Engineer: The target is a STAS/SEC14 domain-containing protein from Archangium, and its site is a largely helical, hydrophobic surface. Our minibinder has 64 residues.

Target sequence: MILFEDTLWPLLHLKFVGEHTPAQYEEYLTRLEKSLRRPEPCLVIIDTNVAQSVPLSHCRRQAEWCREHEALVREKVLGVAFVVNSTLARLSLNVVVQLAPMPVPYTFVSHARAAAEWAAERFSDRGLLQPSVRVRQHFGLRPVTVAAAAPWQRPVPG

Starting binder: SGKYMGLSKEEKVERGRALAAELRFEELIELLADYVKKYPGDREVHEQALEAIERIYEYLRRNR

The two are predicted to dock like this:
Amino acid sequence: MILFEDTLWPLLHLKFVGEHTPAQYEEYLTRLEKSLRRPEPCLVIIDTNVAQSVPLSHCRRQAEWCREHEALVREKVLGVAFVVNSTLARLSLNVVVQLAPMPVPYTFVSHARAAAEWAAERFSDRGLLQPSVRVRQHFGLRPVTVAAAAPWQRPVPG
Amino acid sequence: SGKYMGLSKEEKVERGRALAAELRFEELIELLADYVKKYPGDREVHEQALEAIERIYEYLRRNR
């Protein structure tokens, strides 16, 4: 099952739960396209912590889909955070993203809270301060101290 | 990681086979990352890397 949690839009939290059929994956891609066609650009969290497997056929299909929708992805996706708590899965996904390069910034983290922090920093860096504050409040993250316009104090996205 | 970047193409293949035979899958995947990074335009290298990863997960699935 693939859950679309968008209550903090433009944060899109995708939870991959258990195993997924090819048909379920195609439904996910259709729904993803609809989400990306909303007016606001978004940060995507891909959460696999409760997934039983990440089949390479699904990874290949995702890469093909991104190539087919490259303009949409470049315009609407500010970044992707992968939540992966298995060393083997993280290393495997890293190889996959090298073979099908992401057209947007991405990161690997071990839990959803770290993904949310990365997303909030990217929202702030892009001037999307309200989304950044909402994400930080929801996940119980530290407020960003705005010693204001000093560039050396600004978080740098990874 | 870069741990295997200094190996030749043939040495990477031989080392990969040894790591697979020893079931050292994390090290094998690290080698595969260096392999694809070193030869980015080589379709055969890319397919070999994906096939190796698929075989690792197939082995792990069968041996749970």
């Amino acid at each position: 099952m693939i859950l679309f949690e968008d209550t903090l839009w433009p944060l899109l939290h995708l939870k991959f739960v258990g195993e997924h059929t090819p048909a379920q994956y195609e439904e996910y891609l259709t729904r993803l396209e609809k989400s990306l066609r909303r007016p606001e650009p978004c940060l995507v969290i891909i959460d696999t912590n409760v997934a039983q497997s990440v089949p390479l056929s699904h990874c290949r299909r995702q890469a093909e889909w991104c190539r087919e929708h490259e303009a949409l992805v470049r315009e609407k996706v500010l970044g992707v955070a992968f939540v992966v708590n298995s060393t083997l899965a993280r290393l495997s996904l890293n190889v996959v993203v090298q073979l099908a390069p992401m057209p947007v910034p991405y990161t690997f983290v071990s839990h959803a809270r770290a993904a949310a922090e990365w997303a909030a920093e990217r929202f702030s860096d892009r001037g999307l301060l309200q989304p950044s504050v909402r994400v930080r409040q929801h996940f119980g993250l530290r407020p960003v101290t705005v010693a204001a316009a000093a560039p050396w104090q600004r978080p740098v996205p990874g | 990681s870069g741990k295997y970047m200094g190996l030749s193409k043939e040495e990477k293949v031989e080392r990969g086979r040894a790591l697979a035979a020893e079931l050292r899958f994390e090290e094998l995947i690290e080698l595969l990352a260096d392999y694809v990074k070193k030869y980015p335009g080589d379709r055969e290298v890319h397919e070999q890397a994906l096939e190796a990863i698929e075989r690792i997960y197939e082995y792990l699935r069968r041996n749970r």

How do they meet?

Analyst: Binder helices 2 and 3 cover the target's Thr87, Leu88, Leu91, Ser92, Val95, Gln98 and Leu99, and helix 3 also reaches its Leu56 and Arg60. All structures and binding effects here are computed rather than measured, so they may be mistaken. Each design is compared with the reference, the best one so far.

Engineer: What does Y57Q do, in binder helix 3?

Analyst: Predicted binding is weaker. Tyr57 lies against target Leu88 and Ser92, hydrogen-bonding to the serine and the leucine's backbone. With glutamine, the binder cannot be placed reliably, which suggests that a polar group alone cannot replace tyrosine.

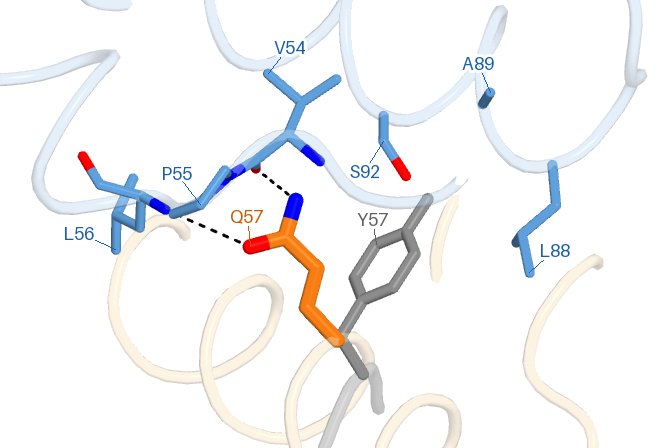
Y57Q, with the old side chain gray, the new one orange, and target residues including Leu56, Leu88 and Ser92 blue. Each close-up shows one of several predicted models, with close polar atoms joined by dashes; the description keeps to bonds found in a majority of the models.

Engineer: And Y57L?

Analyst: It also comes out behind in the prediction, with no dependable binding arrangement. Leucine is hydrophobic, but lacks tyrosine's reach and hydroxyl, which may both matter here.

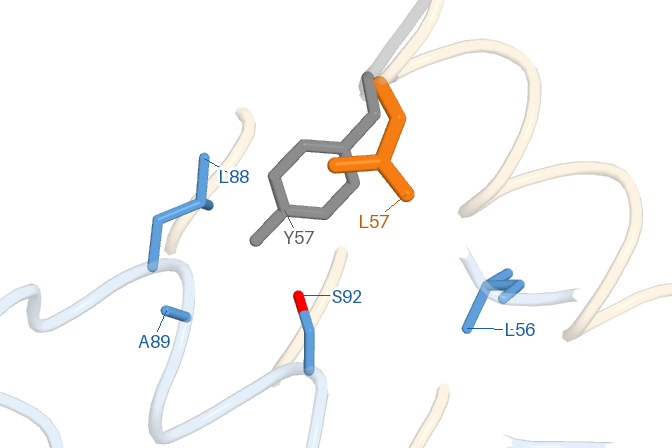
Y57L laid onto the reference pose, near target Leu56, Leu88 and Ser92.

Engineer: What about R64L, at the binder's tail?

Analyst: It is predicted to weaken binding greatly. Arg64 only grazes target Gln52, yet leucine leaves the binder's placement uncertain. That faint contact does not explain so large an effect.

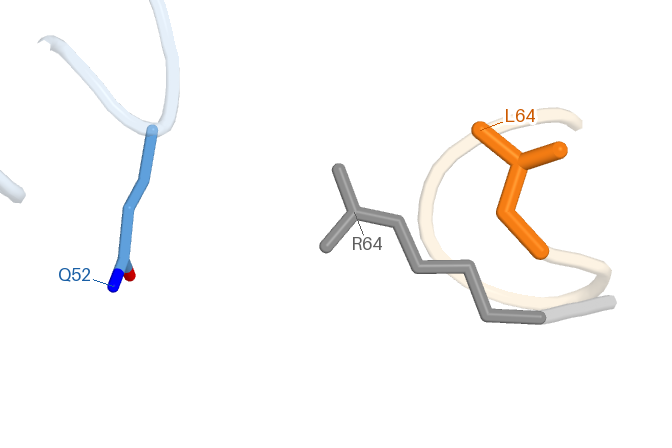
R64L laid onto the reference pose, near target Gln52.

Engineer: How does K37A in helix 2 fare?

Analyst: Predicted binding is much stronger, and this design becomes the reference. Lys37 only brushes target Gln98, and alanine has no lasting contact, but the binder shifts. Its Leu32 gains target Leu91, and its His46 gains target Val95 and Gln98. Meanwhile, binder Glu26, Ile29 and Val36 lose target Thr87, Ser92 and Gln98, respectively. A small, helix-favoring residue may let the whole face settle better.

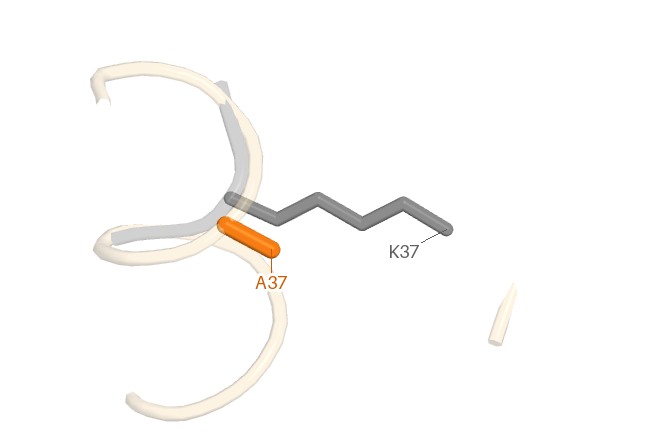
K37A, with the old binder laid onto the new pose and no target residue near enough to draw.

Engineer: With Ala37 carried forward, what does I29S do?

Analyst: The calculation disfavors it. Ile29 in helix 2 rests against target Thr87 and Leu88, whereas serine merely skims those two and Leu91. The small polar side chain probably covers too little hydrophobic surface.

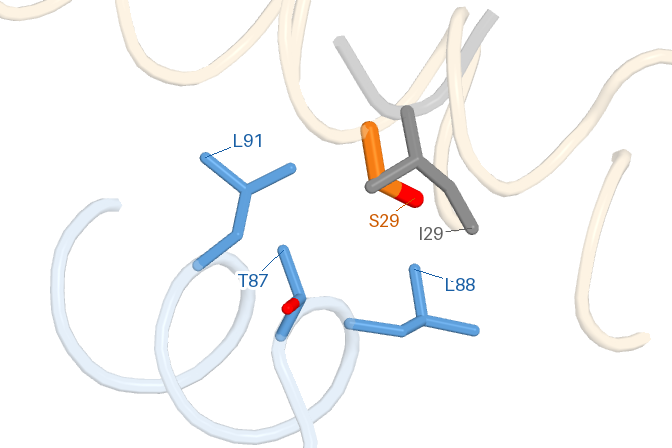
I29S beside target Thr87, Leu88 and Leu91.

Engineer: And R43E, in helix 3?

Analyst: That replacement is predicted to be very damaging. Arg43 leans on target Leu99, while glutamate holds no steady contact. The binder shifts, losing the Leu32 and His46 contacts that came with Ala37 and recovering starting contacts through its Glu26 and Ile29. A shorter, acidic side chain seems a poor neighbor for that leucine.

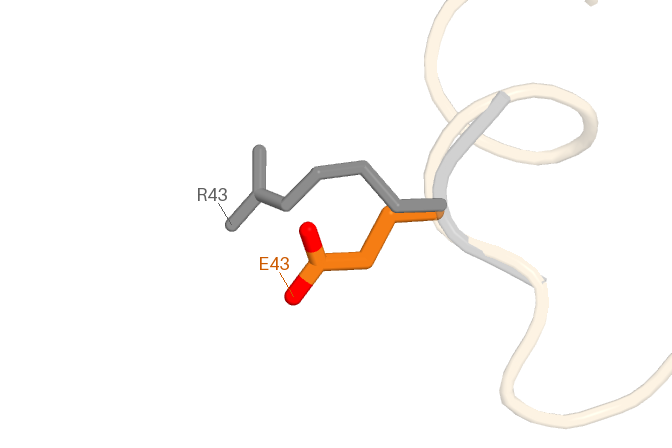
R43E, with the old binder laid onto the new pose and no target residue within drawing range.

Engineer: What happens with L32M, in helix 2?

Analyst: It is predicted to be tolerated, with no real gain, so Leu32 stays. Both side chains contact target Leu91, consistent with their similar size and hydrophobicity.

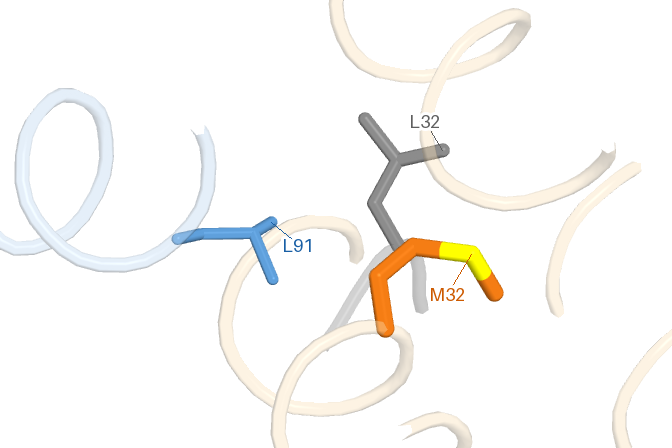
L32M beside target Leu91.

Engineer: And L32P?

Analyst: Predicted binding is far weaker. The contact with target Leu91 gives way to an uncertain complex. Proline lacks the backbone hydrogen needed for helical hydrogen bonding, so it probably distorts helix 2.

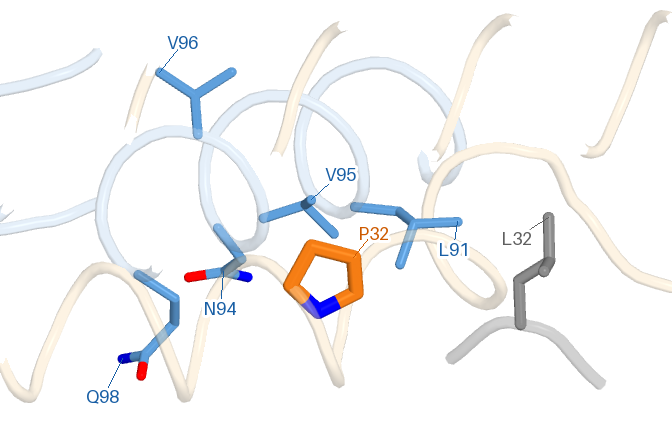
L32P laid onto the reference pose, near target Leu91, Asn94 and Val95.

Engineer: How about R43M?

Analyst: It comes out about level in the prediction, and the reference keeps Arg43. Methionine preserves the contact with target Leu99. This suggests that arginine's long hydrocarbon stem matters more than its positive charge.

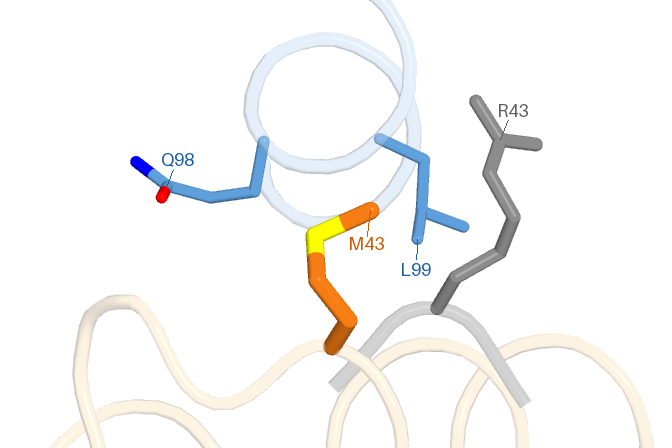
R43M beside target Gln98 and Leu99.

Engineer: What does E54Q do, in helix 3?

Analyst: The calculation strongly disfavors it. Glu54 sits against target Leu56, and glutamine yields no trustworthy placement. Their shapes are similar, which points to the lost negative charge, although a leucine contact does not explain why charge would matter.

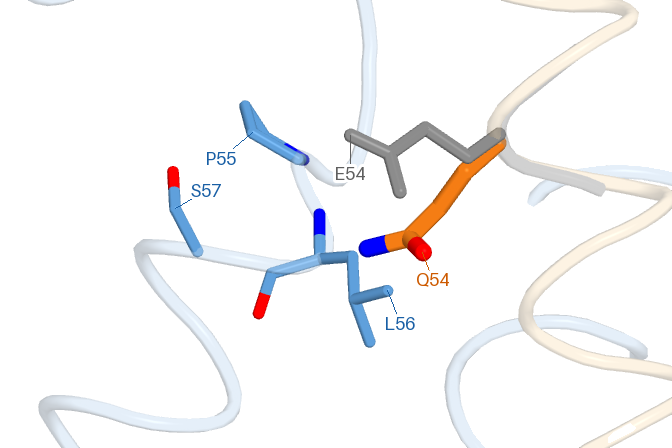
E54Q laid onto the reference pose, near target Pro55, Leu56 and Ser57.

Engineer: And V36L, in helix 2?

Analyst: It is predicted to weaken binding. Either residue contacts target Val95, but with leucine, binder Leu50 loses target Leu99 while binder Arg64 gains a salt bridge to target Glu19. The extra bulk may disturb nearby packing by more than the bridge repays.

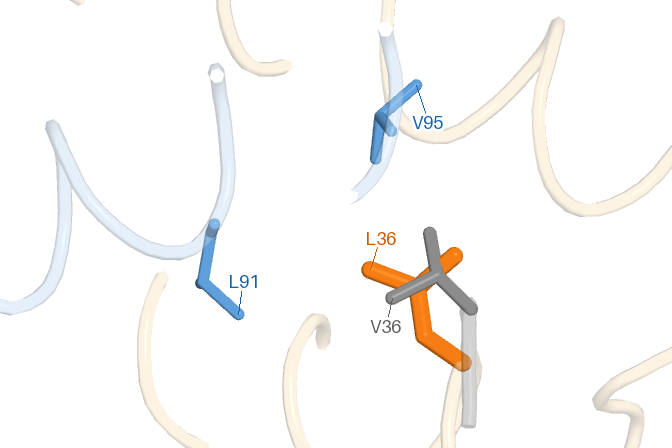
V36L beside target Leu91 and Val95.

Engineer: What about Y57F?

Analyst: This design falls far behind in the prediction. In the current reference, Tyr57 touches target Ser53 and Leu88, while phenylalanine leaves the docking unresolved. Only the hydroxyl is removed, so it appears important, though this reference shows no hydrogen bond to account for that.

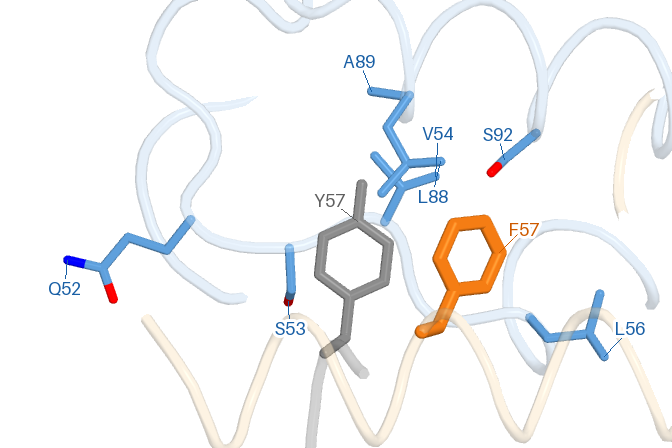
Y57F among target residues including Ser53, Leu88 and Ser92.

Engineer: How does I29M compare?

Analyst: Predicted binding is essentially unchanged, and Ile29 stays. Methionine keeps the contacts with target Thr87 and Leu88 and adds Leu91. Taken with serine, this suggests that the position needs hydrophobic bulk but accepts different shapes.

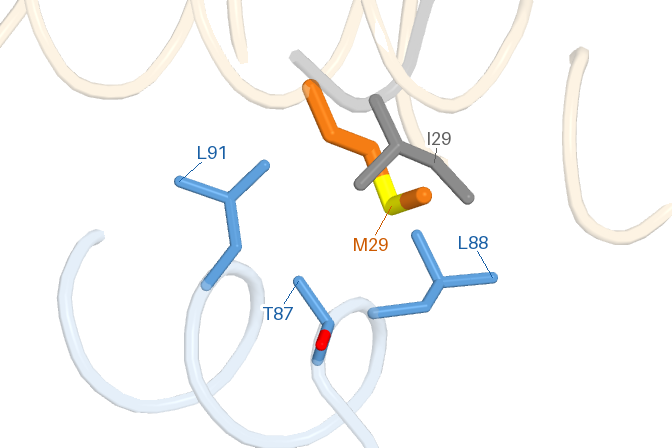
I29M beside target Thr87, Leu88 and Leu91.

Engineer: And L50R, in helix 3?

Analyst: It is predicted to weaken binding sharply. Leu50 nestles among target Leu56, Val95 and Leu99, and with arginine no convincing arrangement emerges. Burying a long, charged side chain in that nonpolar patch is probably costly.

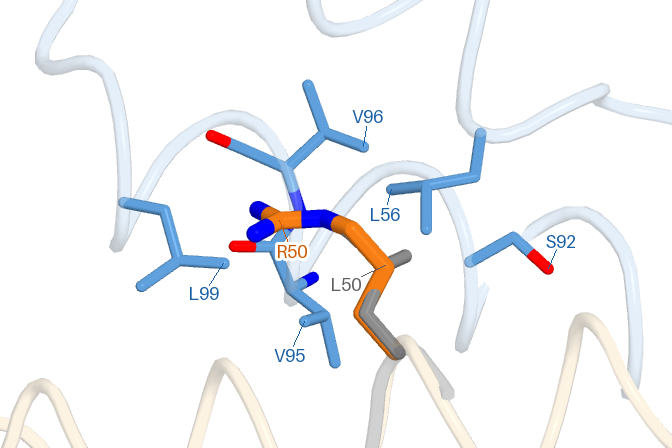
L50R laid onto the reference pose, near target Leu56, Val95 and Leu99.

Engineer: What does I53Q do, one helical turn along?

Analyst: Predicted binding is much weaker. Ile53 fits against target Leu88, Leu91 and Ser92. With glutamine, the binder docks differently, and the new residue touches target Leu91 and Asn94, hydrogen-bonding to the asparagine and the leucine's backbone. Those bonds apparently cannot make up for the original hydrophobic fit.

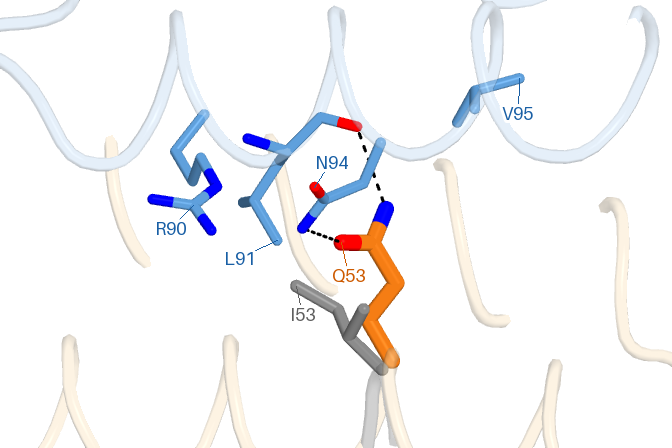
I53Q, with the old binder laid onto the new pose, near target Leu91 and Asn94.

Engineer: And R43D?

Analyst: It is heavily disfavored by the calculation. Where Arg43 reaches target Leu99, aspartate leaves the binding position in doubt. As with glutamate, the acidic group and limited nonpolar reach are plausible causes.

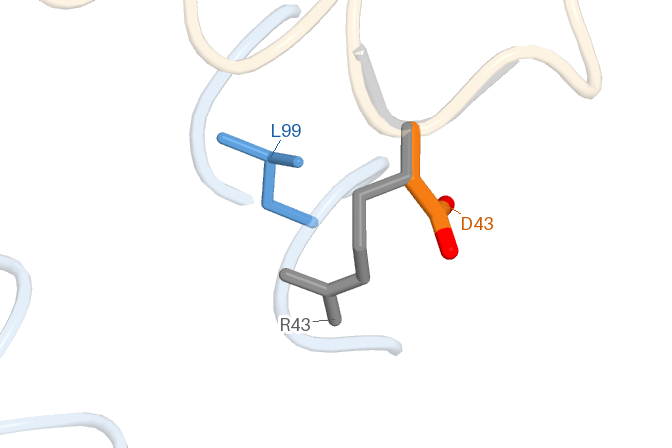
R43D laid onto the reference pose, near target Leu99.

Engineer: What happens with H46Y, in helix 3?

Analyst: It is predicted to strengthen binding, and this design becomes the reference. Histidine and tyrosine both contact target Val95, Gln98 and Leu99. The partners alone do not explain the gain, but the larger ring may cover them more fully.

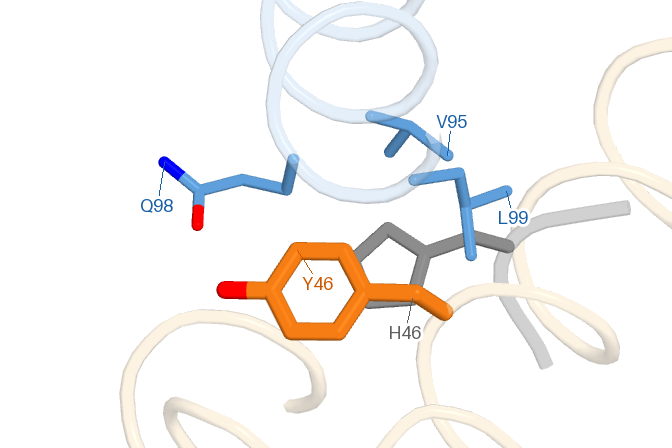
H46Y beside target Val95, Gln98 and Leu99.

Engineer: With Tyr46 carried forward, what does I53E do?

Analyst: It is predicted to be severely damaging. Ile53 now lies among target Leu56, Leu91, Ser92 and Val95, and glutamate gives no reliable complex. As with glutamine, a polar group seems ill suited to these mostly hydrophobic surroundings.

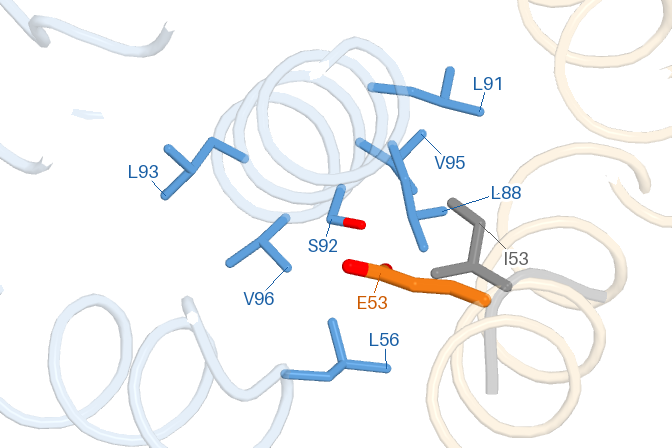
I53E laid onto the reference pose, near target Leu56, Leu91, Ser92 and Val95.

Engineer: Which design is best overall?

Analyst: The one carrying K37A and H46Y, whose predicted binding is far stronger than the starting binder's.

Its sequence is: SGKYMGLSKEEKVERGRALAAELRFEELIELLADYVAKYPGDREVYEQALEAIERIYEYLRRNR

The interface is modelled with confidence. Binder Tyr57 hydrogen-bonds to target Ser92 and the Val54 backbone, and binder Arg43 to the backbone of target Leu99. Binder Glu54 and Arg64 form salt bridges with target Arg60 and Glu19, respectively, a possible clue to their earlier sensitivity.

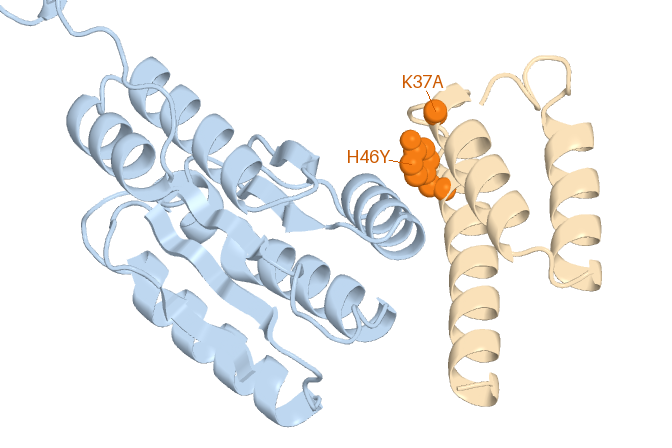
The final complex, with the target pale blue, the binder pale orange, and side chains that differ from the start as orange spheres.

Engineer: So what does this target want from a binder?

Analyst: The predictions favor a hydrophobic face carried mainly by helix 3, with binder Leu50 and Ile53 against the target's leucines and Val95. Flanking them on the binder, they favor tyrosine at 46 and 57, a long arginine or methionine at 43, and keeping the charged Glu54 and Arg64. On helix 2, they favor sizeable hydrophobic residues at 29 and 32, valine over leucine at 36, and alanine over lysine at 37. They argue against arginine at 50, polar groups at 53, acids at 43, serine at 29, proline at 32, and replacing Tyr57, even with phenylalanine.